Engineer: The target is a DUF1801 domain-containing protein from the Bacteroidota/Chlorobiota group.

Target sequence: MPLSKRMPAAARQLESKRTGTFDDLLRQRPPELQEIALRLRALVWAAFPKSQETIWPTGWRMALYKEHAETCGIQVNNGYCNLYFMRGAELPDPDGLLVGTGKKIRHVKVRSIEELEQLSPLLKKLLRQAKKLAKGKEG

Starting binder: MSEEEEIEREADRLAVDLYETVDHMVYLFPELKPYRDEFFEIVDNPDDPDALERLRELFRKVSKIAGFDFEDEKEQQLSNVDRIRRLLRRLQ

Analyst: All structures and binding changes here are computational predictions, not experimental observations.

Engineer: What happens with glutamine in place of the binder's Ala15 and histidine in place of its Glu73?

Analyst: Ala15 has no lasting contact, while Glu73 lies against target Trp60 and hydrogen-bonds to it. The mutant is less likely to bind, by the model, and has no reliable docked position. Losing that bond may matter, but the changes are not separated.

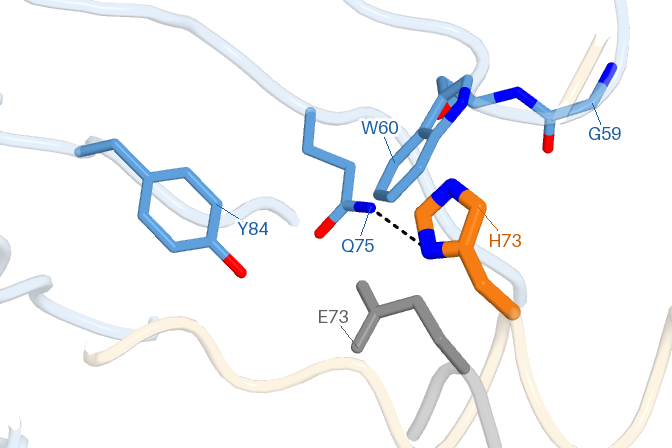
Histidine in place of Glu73 near target Trp60 and Tyr84, with the old side chain gray, the new one orange and target residues blue. Only one of the repeated predictions is pictured each time, with dashes for its possible hydrogen bonds; some don't hold up in repeat predictions, and the text doesn't count them.

Engineer: And aspartate in place of Thr21, with tryptophan in place of Phe70?

Analyst: Thr21 grazes target Gly59 and Trp60, and Phe70 rests on Trp60. Computed binding is essentially unchanged, so the parent stays. Asp21 meets Gly59, while Trp70 finds no steady partner. The binder shifts, and new contacts with target Met7 and Ala11 may offset those lost at Trp60.

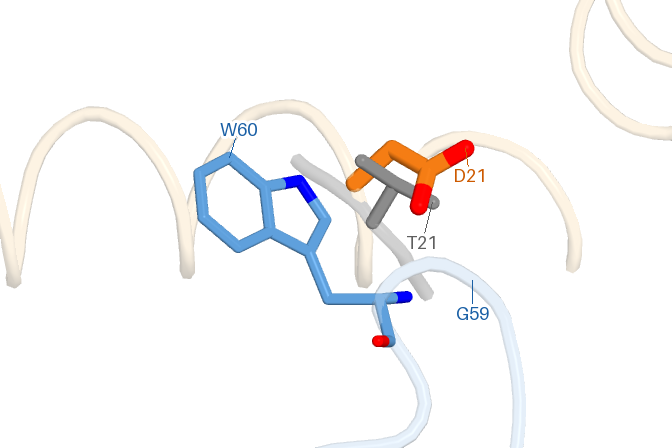
Aspartate in place of Thr21, beside target Gly59 and Trp60.

Engineer: What about phenylalanine in place of Asp23 and arginine in place of His24?

Analyst: Asp23 only brushes target Trp56, whereas His24 nestles against Trp56, Trp60 and Met62. The calculation disfavors this pair and gives no dependable complex. A long, charged arginine may suit that largely aromatic patch poorly, though Phe23 could contribute.

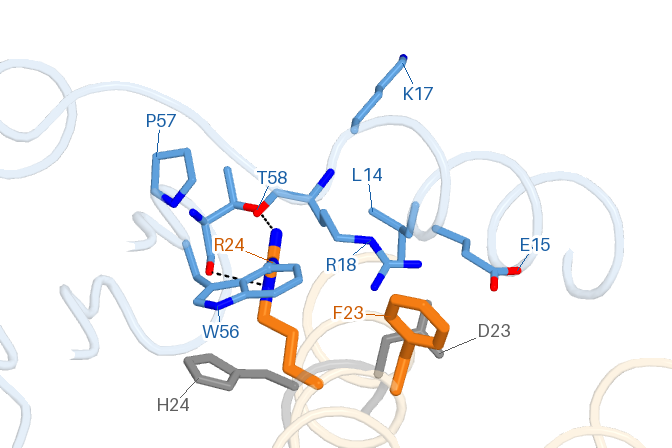
Arginine in place of His24 and phenylalanine in place of Asp23, near target Arg18, Trp56 and Thr58.

Engineer: Suppose we put tyrosine in place of Glu73 and valine in place of Ile84.

Analyst: Glu73 bonds to target Trp60, and the binder's Ile84 skims target Leu3. Predicted affinity holds about level, and neither change is kept. In a shifted arrangement, Tyr73 leans on Trp60 and Val84 on Leu3, so the Glu73 hydrogen bond appears replaceable.

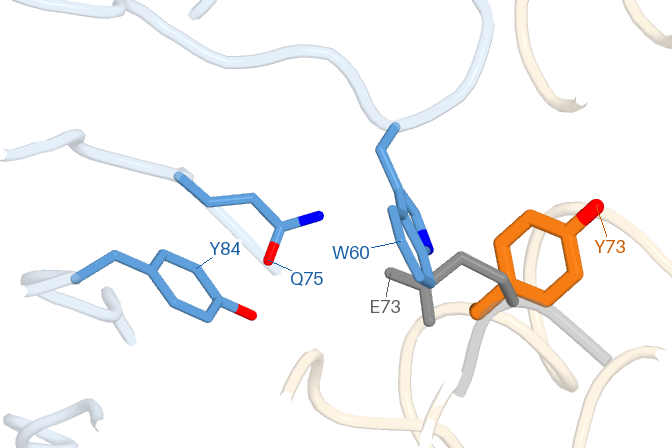
Tyrosine in place of Glu73, with target Trp60, Gln75 and Tyr84.

Engineer: How does isoleucine in place of Leu88 fare?

Analyst: Leu88 sits against target Leu3. The calculation is indifferent, leaving the parent as it is. The binder moves and Ile88 has no steady contact, suggesting that this interaction contributes little.

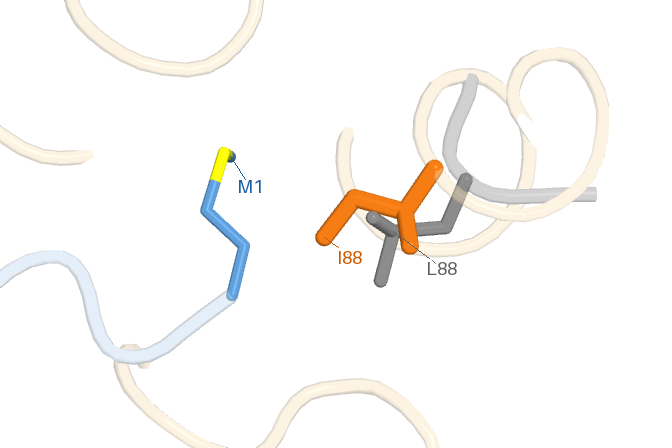
Isoleucine in place of Leu88, with target Met1.

Engineer: And arginine in place of Gln76?

Analyst: Gln76, in the binder's fourth helix, has no consistent target contact. This change is expected to enhance affinity greatly, and the mutant becomes the parent. Arg76 hydrogen-bonds to the backbone of target Gly59, and the binder's Leu28 gains contact with Trp56. Arginine's reach and guanidinium donors probably let it secure the loop carrying Trp60.

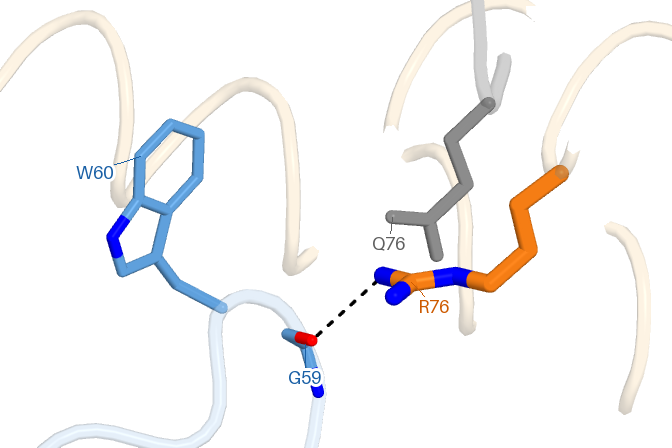
Arginine in place of Gln76, beside target Gly59 and Trp60.

Engineer: What about lysine in place of Glu31 and arginine in place of Asp72?

Analyst: Glu31 lightly touches target Lys103, while Asp72 rests against target Tyr80 and hydrogen-bonds to it. Computed binding goes down sharply, with no credible placement of the binder. Both changes reverse a negative charge near target lysines, so repulsion is plausible, as is loss of the Tyr80 bond.

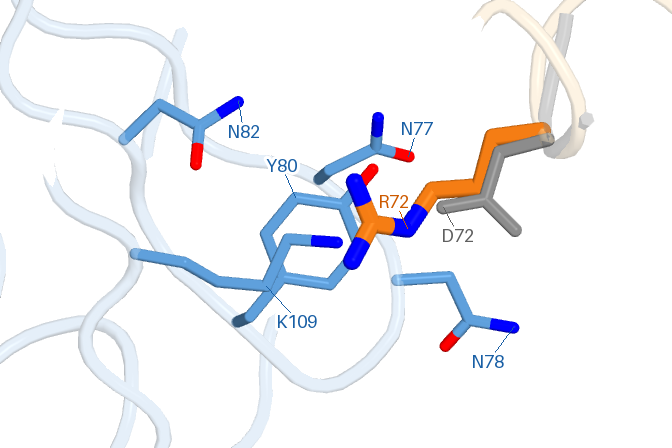
Arginine in place of Asp72, near target Tyr80 and Lys109.

Engineer: Take arginine in place of Glu8 and glutamate in place of Tyr27.

Analyst: Glu8 forms a salt bridge with target Arg6. Tyr27 lies against target Trp56 and Glu70, hydrogen-bonding to the latter. The mutant is much less likely to bind, by the model, and its docking is uncertain. Each change could put like charges together, and Glu27 also gives up an aromatic ring.

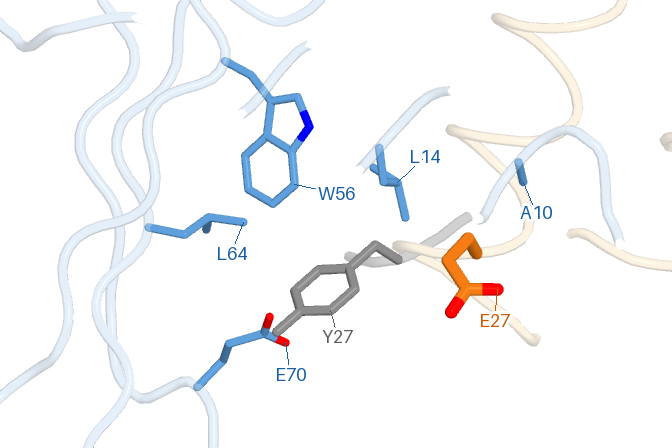
Glutamate in place of Tyr27, near target Trp56, Leu64 and Glu70.

Engineer: What do serine in place of Leu28 and serine in place of Gly67 do?

Analyst: Leu28 is surrounded by target Trp56, Trp60, Met62, Met86 and Ile105, and Gly67 makes a backbone hydrogen bond with target Thr101. The pair is strongly disfavored by the calculation. The binder shifts, with Ser28 bonding to Trp60 and Ser67 to the backbone of Thr101 and Gly102. Those bonds probably cannot repay the lost hydrophobic filling, though replacing the flexible glycine may also cost.

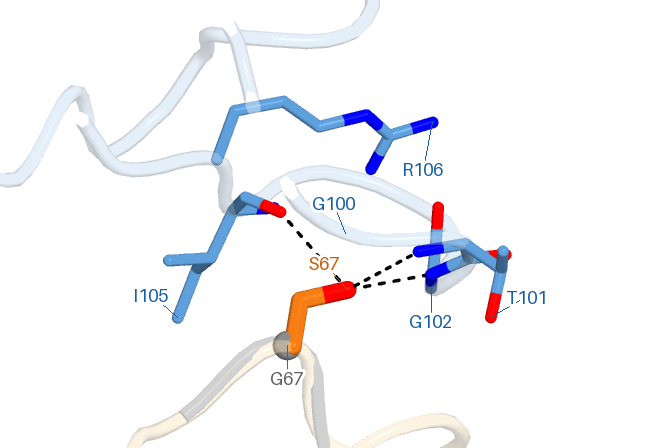
Serine in place of Gly67, beside target Gly100, Thr101 and Gly102.

Engineer: And isoleucine in place of Glu8, with lysine in place of Arg76?

Analyst: Glu8 pairs with target Arg6, and Arg76 bonds to the target's Gly59 backbone. These changes are expected to reduce affinity substantially. The binder moves, leaving Ile8 just grazing target Leu3 and Lys76 just grazing Gly59. Positive charge alone seems insufficient at 76, although the missing salt bridge clouds that inference.

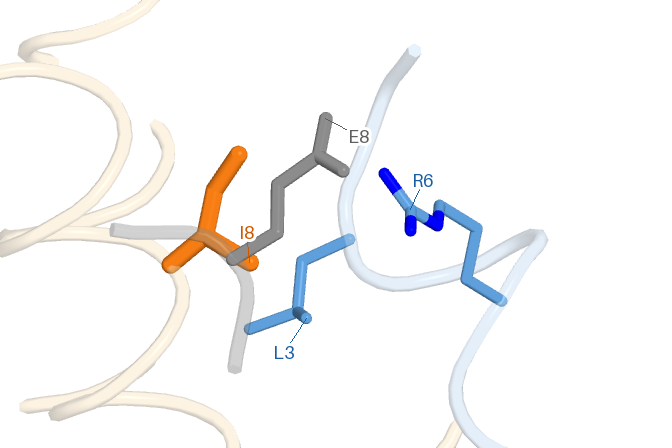
Isoleucine in place of Glu8, near target Leu3 and Arg6.

Engineer: How about isoleucine in place of His24 and glutamate in place of Arg76?

Analyst: His24 contacts target Trp56 and Trp60 and bonds to Trp60's backbone, as Arg76 does to Gly59's. Computed binding goes down. In a shifted complex, Ile24 touches both tryptophans and target Leu64, and Glu76 forms a salt bridge with target Arg61. Apparently these do not make up for the backbone bonds.

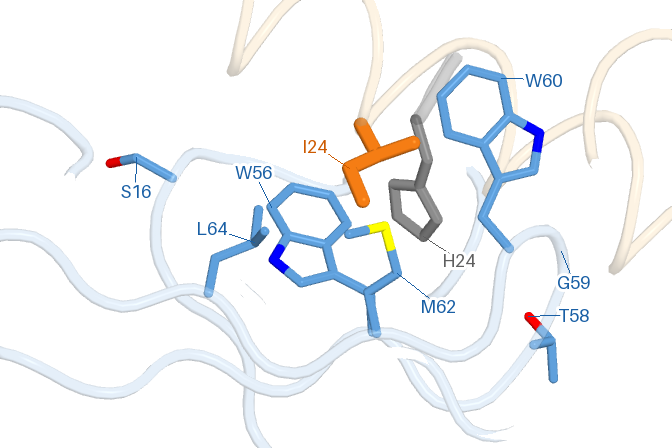
Isoleucine in place of His24, among target Trp56, Trp60 and Leu64.

Engineer: What of phenylalanine in place of Tyr19 and tryptophan in place of Phe29?

Analyst: Tyr19 lies on target Met7 and Arg12, and Phe29, in a loop, on target Ile105. The calculation favors this mutant, which becomes the parent. Phe19 keeps only a glancing contact with Arg12, while Trp29 spans Ile105 and target Trp60. The larger ring plausibly extends the hydrophobic cluster, but neither change is tested alone.

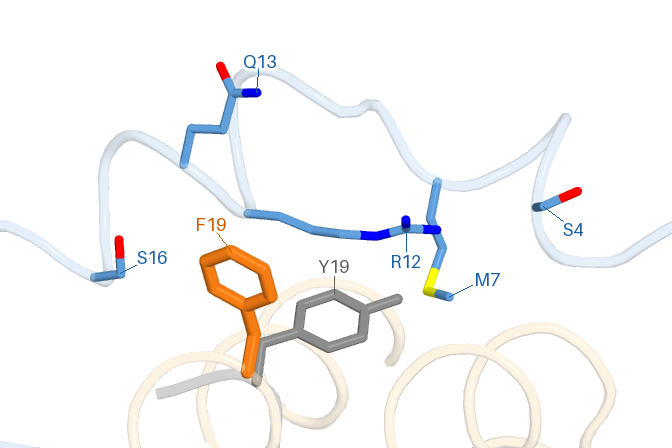
Phenylalanine in place of Tyr19, near target Met7 and Arg12.

Engineer: And phenylalanine in place of Asp44, with isoleucine in place of Asp72?

Analyst: Asp44 touches target Ser4, and Asp72 bonds to target Tyr80. By the model, binding is far less likely, and no trustworthy complex emerges. Both sites may need a small polar side chain that accepts hydrogen bonds.

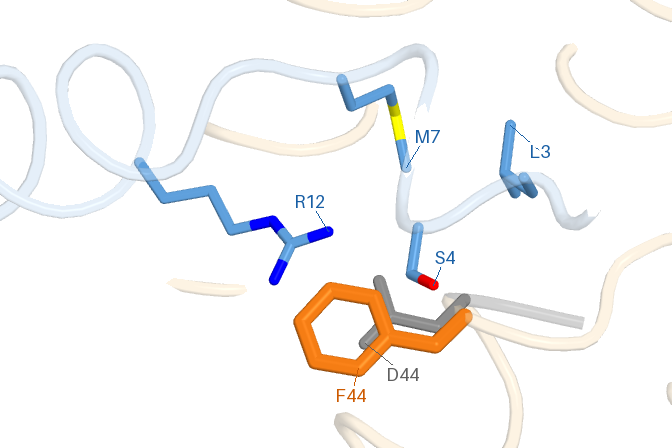
Phenylalanine in place of Asp44, near target Leu3, Ser4 and Met7.

Engineer: Consider tyrosine in place of Glu8 and isoleucine in place of Ala11.

Analyst: In this parent, neither of these first-helix residues holds a steady target contact. The pair is expected to enhance affinity and is carried forward. Tyr8 settles on target Met7 and Ile11 on Leu3 and Met7, while the binder's Asp44 gains a backbone bond with Leu3. Together, the larger side chains seem to give the target's N-terminal segment a hydrophobic resting place.

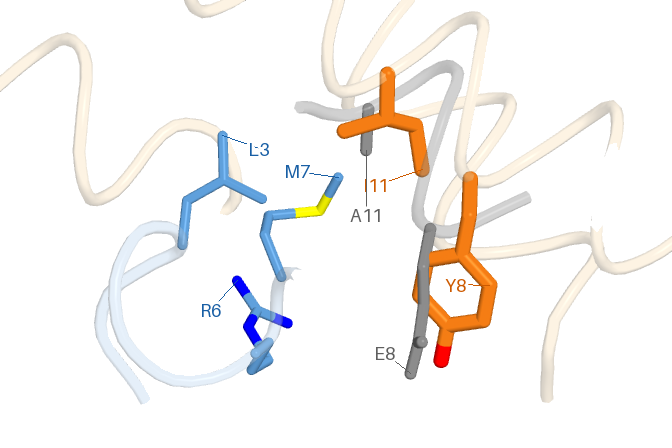
Tyrosine in place of Glu8 and isoleucine in place of Ala11, with target Leu3, Arg6 and Met7.

Engineer: What happens with glutamate in place of Asp17 and glutamate in place of Tyr27?

Analyst: Asp17 bonds to the target's Gly59 backbone, and Tyr27 engages target Trp56 and Glu70. Computed binding drops steeply. The binder shifts, Glu17 has no stable partner, and Glu27 ends up near target Glu15. Repulsion and the lost ring are likely factors, and the longer acid at 17 may add to them.

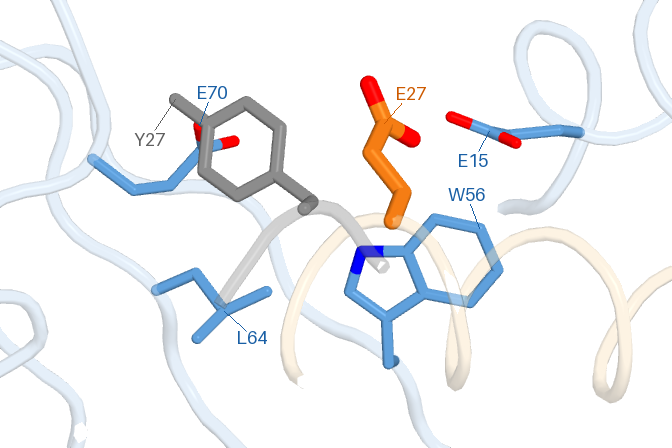
Glutamate in place of Tyr27, with target Glu15, Trp56 and Glu70.

Engineer: And valine in place of Asp72 by itself?

Analyst: Asp72 still hydrogen-bonds to target Tyr80. The calculation strongly disfavors valine and cannot place the binder reliably. This isolates position 72 as important. Valine, isoleucine and arginine all lack aspartate's carboxylate, a likely common thread in those mutants.

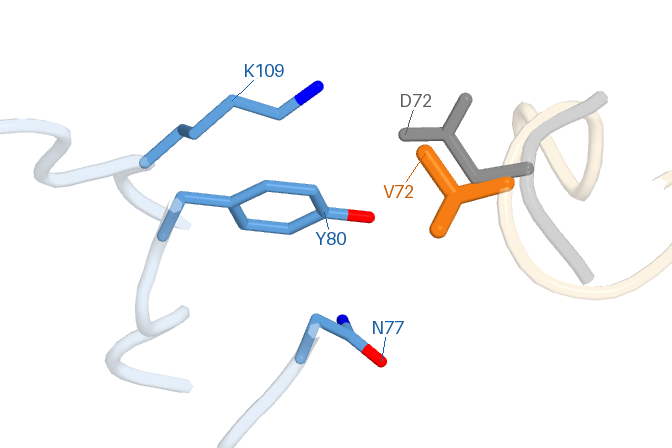
Valine in place of Asp72, near target Asn77, Tyr80 and Lys109.

Engineer: What about leucine in place of Glu20, with glutamate in place of Tyr27?

Analyst: Glu20 hydrogen-bonds to target Thr58, and Tyr27 retains its hold on target Trp56 and Glu70. A large reduction in affinity is expected, with no convincing bound arrangement. Every mutant carrying Glu27 fares badly, which casts suspicion on it, though leucine also cannot make the Thr58 bond.

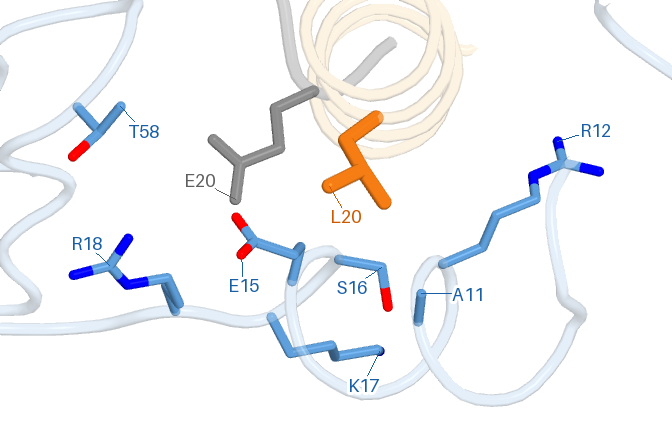
Leucine in place of Glu20, near target Glu15, Arg18 and Thr58.

Engineer: And methionine in place of Glu20, with alanine in place of Pro46?

Analyst: Glu20 bonds to target Thr58, and Pro46 rests on target Leu3. This mutant is less likely to bind, by the model. Met20 touches target Leu14, Ala46 has no steady contact, and the binder's Tyr8 and Ile11 lose target Met7. Either the missing bond or a looser grip on the N-terminal segment could be responsible.

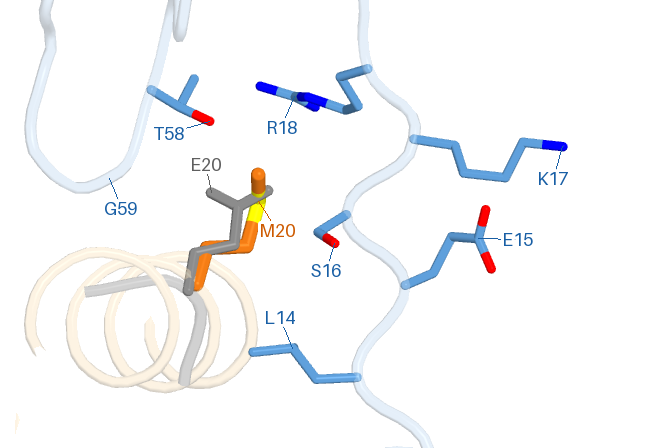
Methionine in place of Glu20, near target Leu14 and Thr58.

Engineer: Which design comes out best overall?

Analyst: The one combining Tyr8, Ile11, Phe19, Trp29 and Arg76. It has a confidently modelled interface and is predicted to bind far better than the start.

Final binder: MSEEEEIYREIDRLAVDLFETVDHMVYLWPELKPYRDEFFEIVDNPDDPDALERLRELFRKVSKIAGFDFEDEKERQLSNVDRIRRLLRRLQ

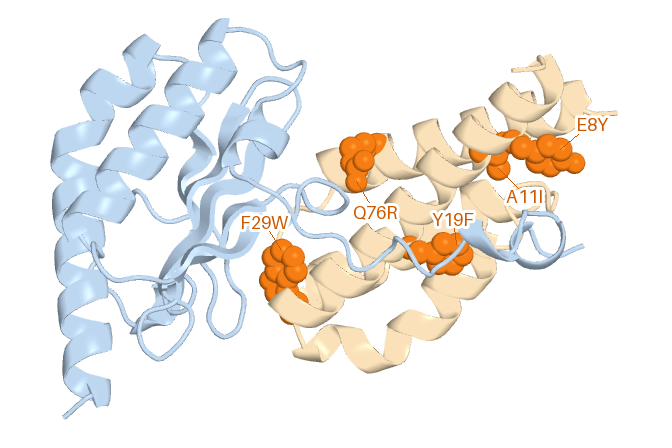
The final complex, with the target pale blue, the binder pale orange and side chains that differ from the start as orange spheres.

Engineer: What does this target want from a binder?

Analyst: The predictions favor a hydrophobic and aromatic surface around target Trp56 and Trp60, supplied by the binder's His24, Met25, Tyr27, Leu28, Trp29 and Phe68. Around it they favor specific hydrogen bonds: Arg76 to the target's Gly59 backbone and Asp72 to target Tyr80, both supported by single changes, and probably Glu20 to target Thr58. At the target's N-terminus, they favor bulky Tyr8 and Ile11 against Leu3 and Met7, alongside polar Asp44.

They argue against losing the carboxylate at binder position 72. On evidence from paired changes, they also discourage glutamate at 27, a small polar residue at 28, nonpolar residues at 20, and replacing His24 or Arg76, even with lysine for the latter.